Designing a nanobody against a glutaredoxin domain-containing protein

The target is a glutaredoxin domain-containing protein from Gammaproteobacteria, possibly one domain of a longer chain. The site spans one face of a helix and the neighbouring strands and loops.

Target sequence: MPLKALALLLFSLVIADYFHLLEPRLTPNNKSVILYSTSWCRYCEQARDFFTRQNIHFIEKDIERDPIARQEYEQYHGQGVPLIVINDTLMQGFQARRFQQLYEK

Starting nanobody sequence: QVQLQESGGGLVQAGGSLRLSCAGSGRPLSGYSIAWFRQAPGKEREFVSSIFVDTGKTVYRDSVKGRFTIARDNAANAVYLQMNSLKPEDTAVYYCAAYDYVTREDYWGQGTQVTVSS

A model of the two together, with the target as the first chain:
């Protein structure tokens, strides 16, 4: 592969990644999605951004401000943030591929 | 500014049942999580159960799973706690609570006494 073609390919992949152009589109469904979060949580920001881009309806609950959310989180035995609940299935942390697998099951 | 009023408490024998009601006024309960908490004398207030009114998603304290059921009635703007197989350890004042995600404030009812005799 010539050097200019490789550079254009790499640049195109950087642009596509920046605009999320290669991200698969999830199939819409009626599953409940709850995001347990805190104010200073980078992976919670990644989850919010993903849900917004995918047009996934979700409820966000701040476990530091919401005493009901804090108790729900404790009953789920949360191990850090984000904790994501998809109907009755728990996901510790956020990874887009793992979320897709659970959301589309 | 939602207002919550509990009812349905009382005295019951062990093994009996009670149904608590949490009636909302001033605003619809849609968009809220509604939870039941309880506090026995000399103990800290503890979570019992919650429901997210919009979806009906529920959470239970482990010690009440299978005995208590939380449910919504959107037409009545209310949430109920059906308590079956009651034990003396369930004796407490039961409080209904809501959290407002816009104002970031919690709202509490005044409580209803549940007494389970052995």
């Amino acid at each position: 592969m010539p050097l200019k073609a490789l550079a254009l390919l790499l640049f195109s992949l950087v642009i596509a990644d920046y605009f999320h152009l290669l991200e698969p589109r999830l199939t819409p469904n009626n599953k409940s999605v709850i995001l347990y979060s805190t104010s200073w949580c980078r992976y919670c920001e990644q989850a919010r951004d993903f849900f917004t881009r995918q047009n996934i309806h979700f409820i966000e609950k701040d476990i530091e401000r919401d005493p009901i959310a804090r108790q729900e989180y404790e009953q789920y035995h949360g191990q850090g943030v984000p904790l994501i609940v998809i109907n009755d299935t728990l996901m510790q942390g956020f990874q887009a591929r793992r979320f897709q697998q659970l959301y589309e099951k | 500014q939602v207002q919550l009023q509990e009812s349905g408490g009382g005295l019951v024998q062990a093994g009996g049942s009670l149904r608590l009601s949490c009636a909302g006024s001033g605003r619809p309960l849609s968009g809220y999580s509604i939870a039941w908490f309880r506090q026995a004398p000399g103990k800290e207030r503890e979570f019992v159960s919650s429901i997210f009114v919009d979806t009906g998603k529920t959470v239970y304290r482990d010690s009440v799973k299978g005995r208590f059921t939380i449910a919504r009635d959107n037409a009545a703007n209310a949430v109920y706690l059906q308590m079956n197989s009651l034990k003396p350890e369930d004796t407490a004042v039961y409080y209904c609570a809501a959290y407002d995600y816009v104002t970031r404030e919690d709202y509490w009812g005044q409580g209803t006494q549940v007494t389970v005799s052995s």

Numbering runs sequentially along each chain, without an antibody scheme. The target's helix presents Pro67, Ile68, Gln71, Glu72, Gln75 and Tyr76, flanked by Ile59 and Lys61 on a strand and Arg65, Asp66 and Asp88 in loops. The binder meets them with its three CDR loops and part of its framework.

Every structure and outcome here is a model's prediction, not an experimental finding. Each variant makes replacements in the baseline, the best binder so far.

1. Problem: Is the S50E, A97L variant predicted to bind less or more avidly than the starting design? Solution: Far less avidly, the model says, so the baseline stays. Binder Ser50 hydrogen-bonds to target Glu72, and binder Ala97 grazes target Ile68. The variant cannot be placed reliably. A glutamate facing Glu72 plausibly brings repulsion, though the larger leucine may contribute.

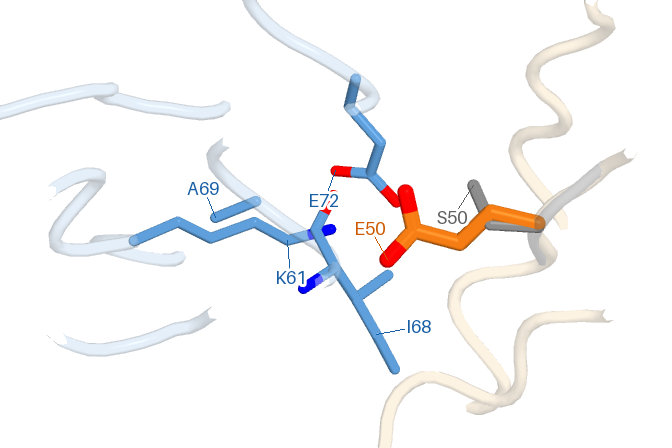
S50E overlaid on the baseline pose near target Lys61 and Glu72, with the old side chain gray, the new one orange and target residues blue. The close-ups each come from a single predicted structure, whose polar contacts are dashed; the text follows the consensus of the predictions, so the two can differ.

2. Problem: Would you expect T58L with D106W to loosen this binder's hold? Solution: Yes, the predicted hold loosens greatly, and both are dropped. In the baseline, binder Asp106 rests against target Pro67, while binder Thr58 only brushes target Tyr76. Tryptophan may be too bulky beside the proline, but without a dependable model of the complex the cause stays open.

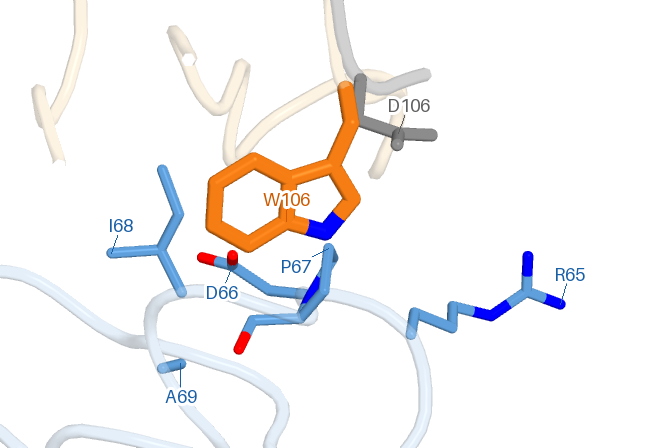
D106W overlaid on the baseline pose near target Arg65, Asp66 and Pro67.

3. Problem: Is the F52Y, K57R, E105Y variant predicted to bind less well than the baseline? Solution: No, it is predicted to bind better and becomes the baseline. In CDR2, Arg57 keeps lysine's salt bridge to target Asp88, adding packing on target Ile34 and a hydrogen bond to the backbone of target Asn87. Binder Tyr52 still lies against target Ile59, and binder position 105 makes no lasting contact either way. Arginine's broad head, rich in hydrogen-bond donors, could explain the gain, but no replacement is tested alone.

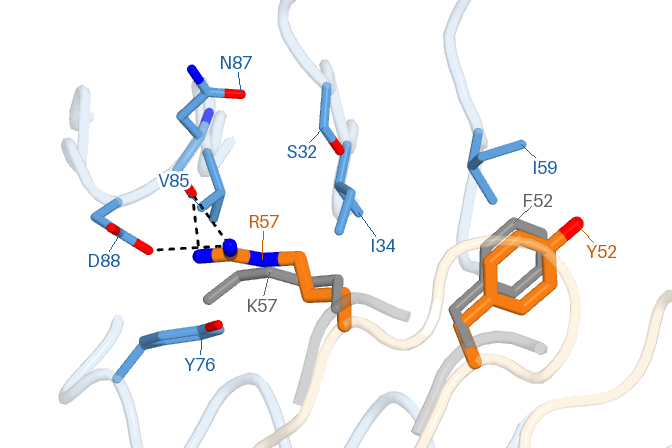
K57R and F52Y with target Ile34, Ile59, Asn87 and Asp88.

4. Problem: Can you tell whether the A97Y, Y99W variant should bind less or more avidly? Solution: Far less avidly in the model, so neither is kept. In CDR3, Tyr97 presses on target Pro67 and Ile68, where alanine only skims Ile68. Binder Trp99 retains packing on target Arg65, Asp66 and Pro67, reaches Ile68 and hydrogen-bonds to Asp66. However, binder Phe37 loses target Ile68, and binder Tyr101 loses a hydrogen bond to the backbone of target Asp62. The added bulk may disturb the surrounding fit.

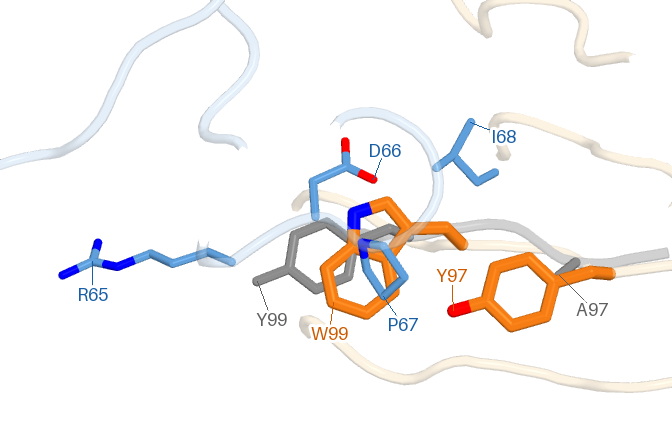
Y99W and A97Y with target Arg65, Asp66, Pro67 and Ile68.

5. Problem: Would you expect S33Y, Y52W and V59T to loosen the hold? Solution: Yes, the modelled hold is much looser, and the baseline stands. Binder Ser33 hydrogen-bonds to target Lys61, binder Tyr52 meets target Ile59, and binder Val59 sits against target Glu72, Gln75 and Tyr76. The variant finds no convincing orientation. Larger rings may crowd the strand, while threonine makes a packing surface more polar.

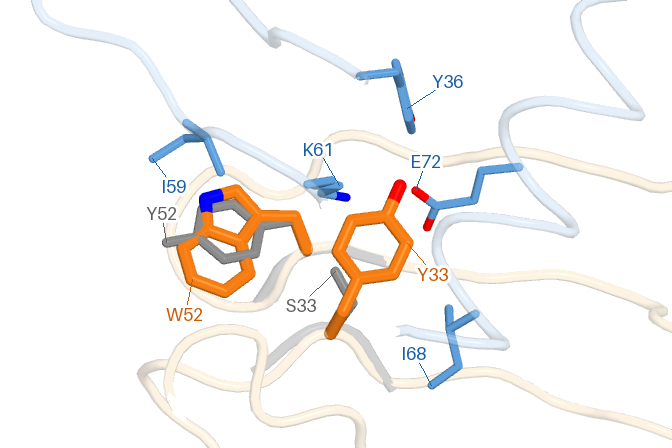
S33Y and Y52W overlaid on the baseline pose near target Ile59 and Lys61.

6. Problem: Does the R57L, A97I, Y99K variant bind less well in the model? Solution: Yes, predicted binding is far weaker, and it is discarded. Binder Leu57 cannot supply arginine's polar bonds to target Asn87 and Asp88. Binder Lys99 keeps target Asp66 but gives up Arg65 and Pro67, while binder Ile97 leans on target Ile68. Gains elsewhere, including a backbone hydrogen bond between binder Asp62 and target Gln75, apparently do not compensate.

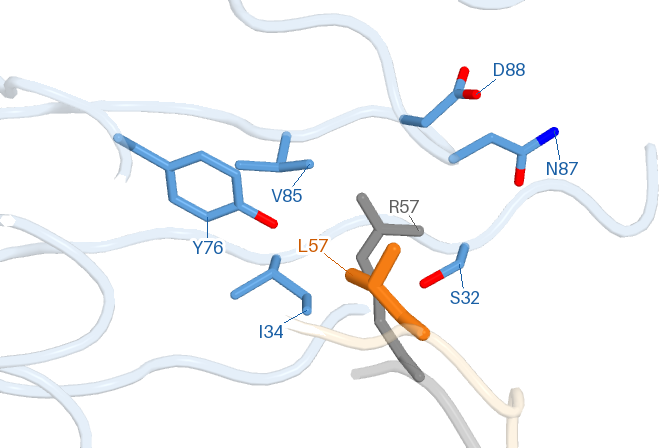
R57L with target Ile34, Tyr76, Asn87 and Asp88.

7. Problem: Should the Y32F, V53I variant bind less or more avidly than the baseline? Solution: More avidly, by prediction, and both replacements carry forward. Neither position, in CDR1 and CDR2 respectively, touches the target steadily before or after. Binder Ser33 trades its hydrogen bond to target Lys61 for packing on target Ile68, which binder Phe37 leaves. Binder Tyr101 also loses its bond to the backbone of target Asp62. These contacts do not explain the gain.

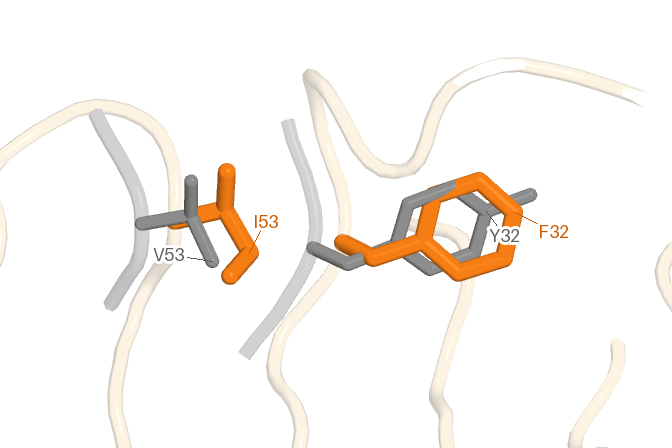
Y32F and V53I, with no target residue close enough to draw.

8. Problem: Would you expect A97I alone to loosen the hold? Solution: Yes, the computed hold loosens, so alanine stays. Binder Ala97 hardly reaches target Ile68, whereas isoleucine packs against it. Pairing hydrophobic side chains often helps, but here the target's isoleucine seems to need the room that alanine leaves.

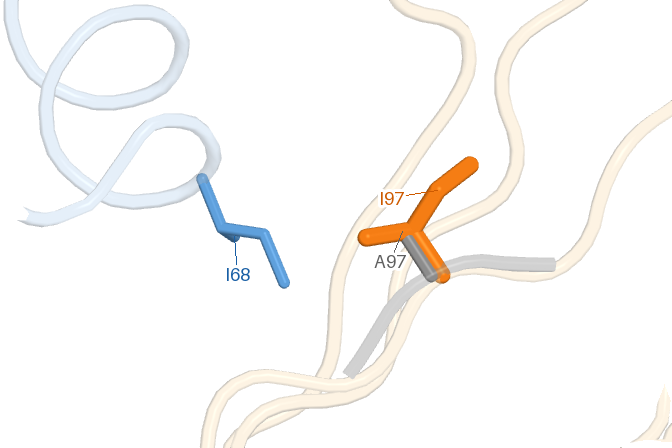
A97I with target Ile68.

9. Problem: Is the R57Y, A98Y, R104W variant expected to bind less well? Solution: No, about as well in the model, which leaves the baseline unchanged. Binder Tyr57 keeps target Ile34 and exchanges the bonds to target Asn87 and Asp88 for a hydrogen bond to target Tyr76. Binder Trp104 removes a positive charge close to target Arg65, and binder Tyr98, like alanine, only grazes target Ile68. With small contact shifts elsewhere, gains and losses may cancel.

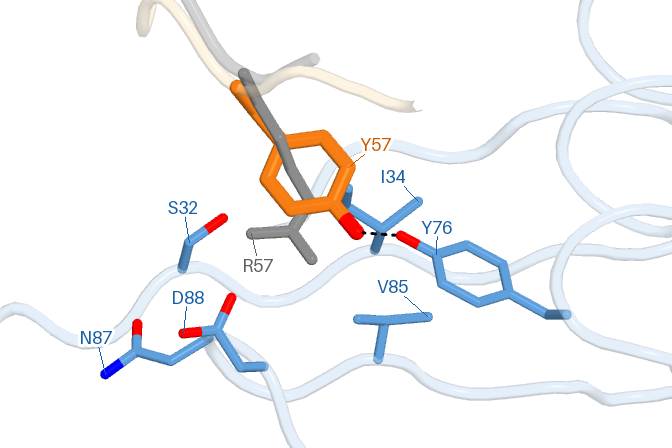
R57Y with target Ile34, Tyr76, Asn87 and Asp88.

10. Problem: Can you say whether the S33P, Y52H variant should bind less or more avidly? Solution: Far less avidly, the model predicts, and it is set aside. In the baseline, Ser33 and Tyr52 cover target Ile68 and Ile59 respectively; the variant's placement is uncertain. Proline may distort CDR1, and histidine offers a smaller, more polar ring to a hydrophobic partner.

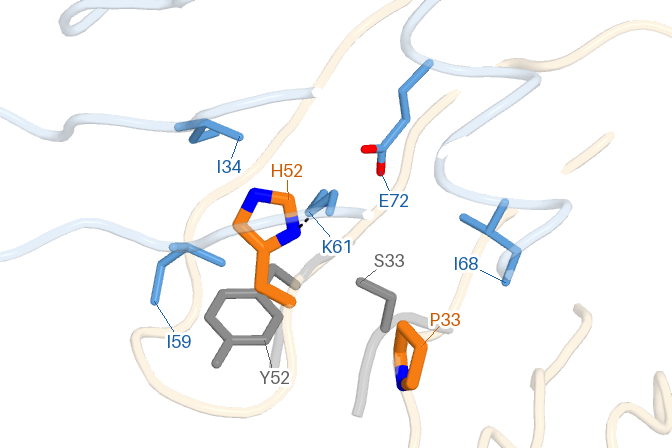
Y52H and S33P with target Ile59, Lys61 and Ile68.

11. Problem: Would you expect I34L, Y52E and V59I to loosen the hold? Solution: Yes, it is predicted to loosen, and none is adopted. Binder Glu52 gives up packing on target Ile59 for a salt bridge to target Lys61. The binder's new Ile59 keeps valine's helix contacts, and its Leu34 remains marginal to target Ile68. The charge pair may be a poor trade for the ring, although the other replacements could matter.

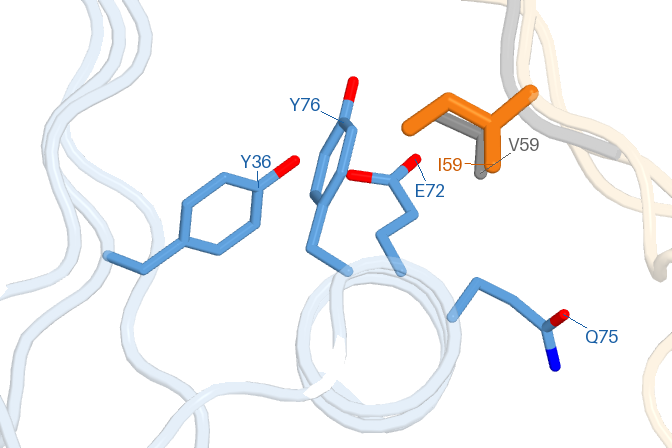
V59I with target Glu72, Gln75 and Tyr76.

12. Problem: Is the A35M, Y52M variant predicted to bind less well? Solution: Yes, modelled binding is much poorer, so the baseline remains. Binder Ala35 already fits against target Ile68, where methionine may be too long. At binder position 52, a flexible chain replaces the ring that covers target Ile59. No trustworthy arrangement emerges to show new contacts.

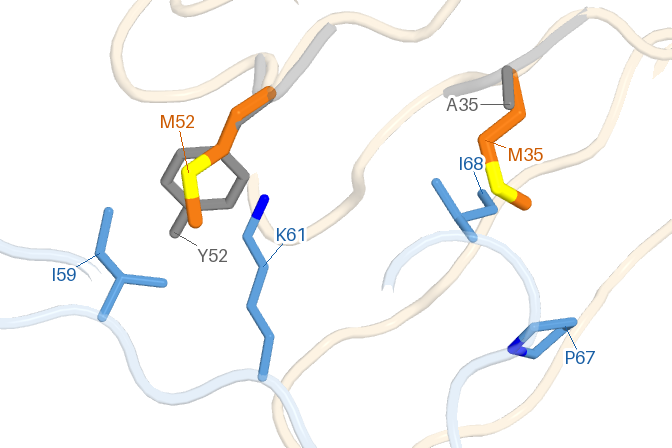
Y52M and A35M overlaid on the baseline pose near target Ile59 and Ile68.

13. Problem: Should the Y52H, Y99D variant bind less or more avidly? Solution: Far less avidly by prediction, and both are dropped. Binder Tyr99 lies across target Arg65 and Asp66; aspartate removes that broad surface and may repel Asp66. Histidine also alters the ring facing target Ile59. The variant has no settled placement, and the effects cannot be separated.

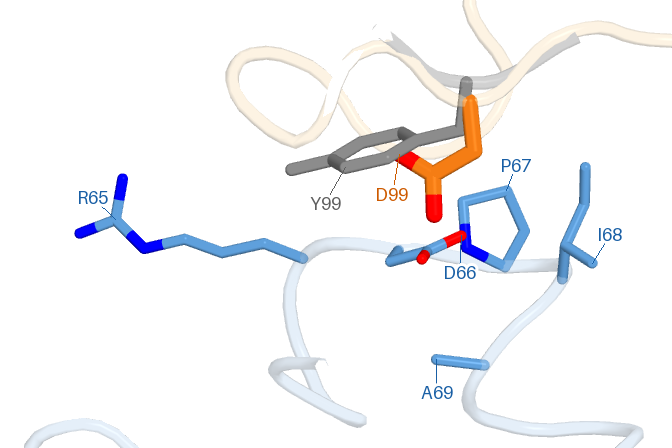
Y99D overlaid on the baseline pose near target Arg65, Asp66 and Pro67.

14. Problem: Would you expect S33D with Y99L to loosen the hold? Solution: Yes, the computed hold weakens sharply, and the baseline stays. The model cannot seat this variant with confidence. Aspartate puts a charge where binder Ser33 meets hydrophobic target Ile68, and leucine lacks the flat face that binder Tyr99 offers target Arg65 and Asp66. Either could be costly.

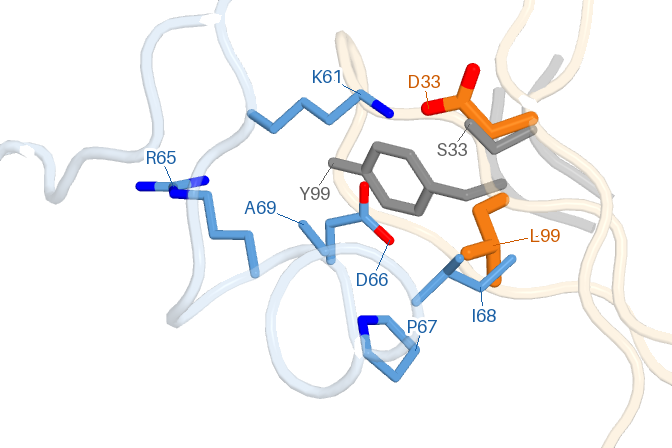
Y99L and S33D overlaid on the baseline pose near target Arg65, Asp66 and Ile68.

15. Problem: Is the S33T, Y99K variant expected to bind less well? Solution: Yes, far less well in the model, so neither is retained. Threonine adds a methyl group where binder Ser33 adjoins target Ile68, and lysine replaces the binder's Tyr99 ring with a positive charge near target Arg65. Crowding or lost packing is plausible, but the new contacts are unresolved.

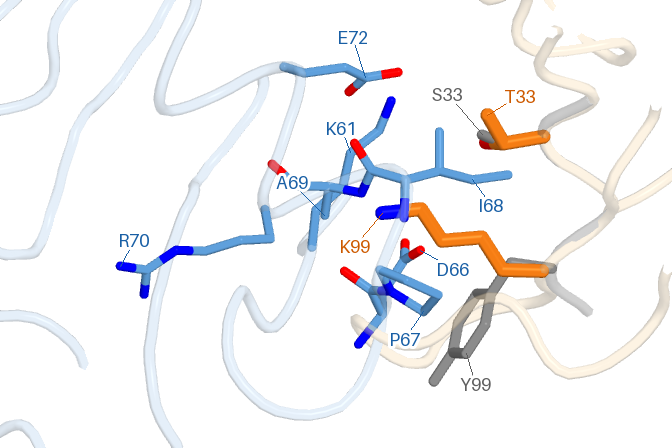
Y99K and S33T overlaid on the baseline pose near target Lys61, Asp66 and Ile68.

16. Problem: Can you tell whether the Y101L variant should bind less or more avidly? Solution: More avidly, the model predicts, and it becomes the baseline. In CDR3, Tyr101 packs against target Lys61 and Asp66 and hydrogen-bonds to the latter. Leucine merely brushes these residues and target Ile59 and Glu60. The gain belongs to this replacement, yet the lighter contacts do not explain it. Perhaps a smaller side chain lets the loop settle more easily.

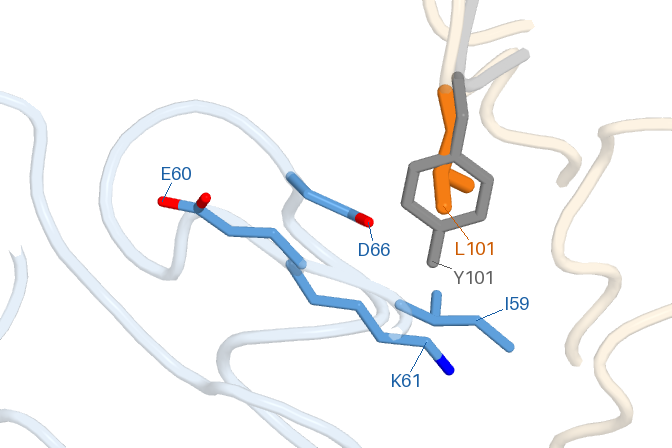
Y101L with target Ile59, Glu60, Lys61 and Asp66.

17. Problem: Would you expect R57W with V59H to loosen the hold? Solution: Yes, the predicted hold loosens, and the baseline stands. Binder Trp57 spreads over target Ser32, Val33, Ile34 and Ile59 but forfeits the bonds to Asn87 and Asp88. Binder His59 gains hydrogen bonds to target Tyr36, Glu72 and Tyr76 while losing valine's packing on Gln75. The new contacts may not repay those lost, or the cost of stripping water from histidine.

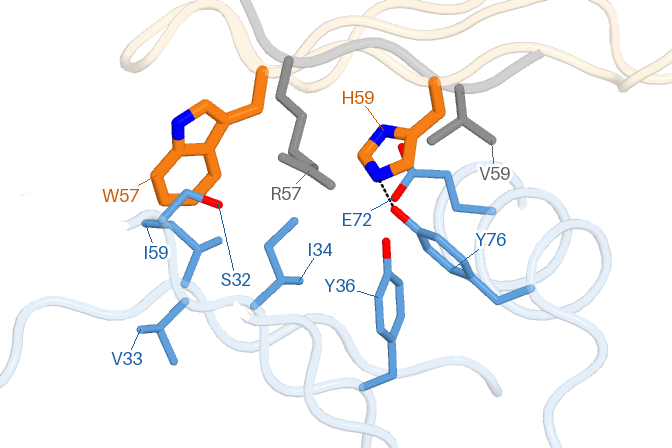
R57W and V59H with target Ile34, Tyr36, Ile59, Glu72 and Tyr76.

18. Problem: Is the I34V, S50T variant predicted to bind less well? Solution: Yes, computed binding is far weaker, and it is discarded. Binder Ile34 scarcely reaches target Ile68, whereas binder Ser50 both packs against and hydrogen-bonds to target Glu72. Threonine keeps a hydroxyl, but its extra methyl may not fit. With no reliable complex, a role for valine cannot be excluded.

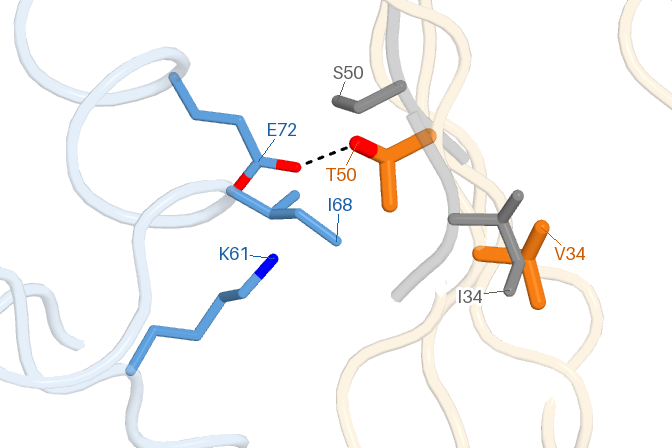
S50T and I34V overlaid on the baseline pose near target Ile68 and Glu72.

19. Problem: Should the I34M variant bind less or more avidly? Solution: About equally avidly in the model, so isoleucine stays. Both side chains at this CDR1 position make only glancing contact with target Ile68, which may be why one hydrophobic residue can stand in for the other.

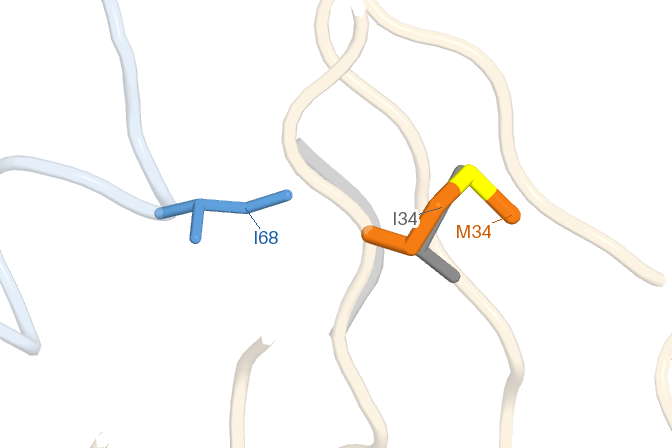
I34M with target Ile68.

The best design overall is variant 16, which carries Y32F, F52Y, V53I, K57R, Y101L and E105Y. It is predicted to bind far better than the start, with a confidently modelled interface.

Final sequence: QVQLQESGGGLVQAGGSLRLSCAGSGRPLSGFSIAWFRQAPGKEREFVSSIYIDTGRTVYRDSVKGRFTIARDNAANAVYLQMNSLKPEDTAVYYCAAYDLVTRYDYWGQGTQVTVSS

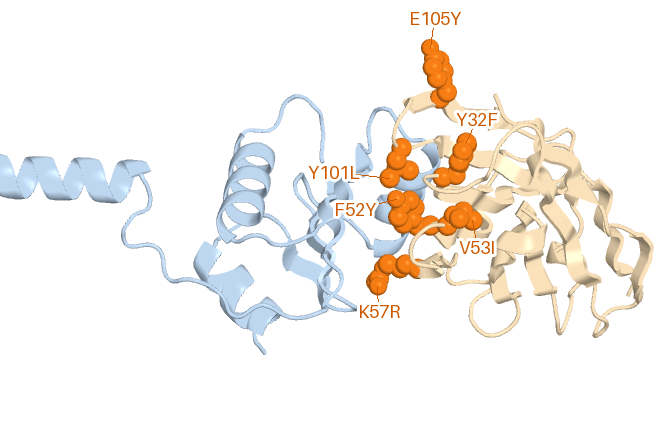
The whole final complex, with the target pale blue, the binder pale orange and side chains that differ from the start as orange spheres.

What does this target want from a binder? Along its helix, the predictions favor small side chains: binder Ser33, Ala35 and Ala97 around target Ile68, and binder Ser50 hydrogen-bonding to target Glu72. The binder's hydrophobic Phe37, Phe47 and Val59 cover the stretch from target Gln71 to Tyr76.

On the flanks, they favor binder Tyr52 against target Ile59 and binder Tyr99 across target Arg65, Asp66 and Pro67, with binder Asp106 beside that proline. Binder Arg57 suits target Ile34, Asn87 and Asp88, although tyrosine is tolerated there in one combination. At binder position 101, leucine is preferred to tyrosine despite touching less.

The predictions argue against added bulk around target Ile68, an acidic side chain facing target Glu72, and giving up the binder's tyrosines at 52 and 99. Most of these cautions rest on combined replacements; the cost of isoleucine at binder position 97 is the one shown in isolation.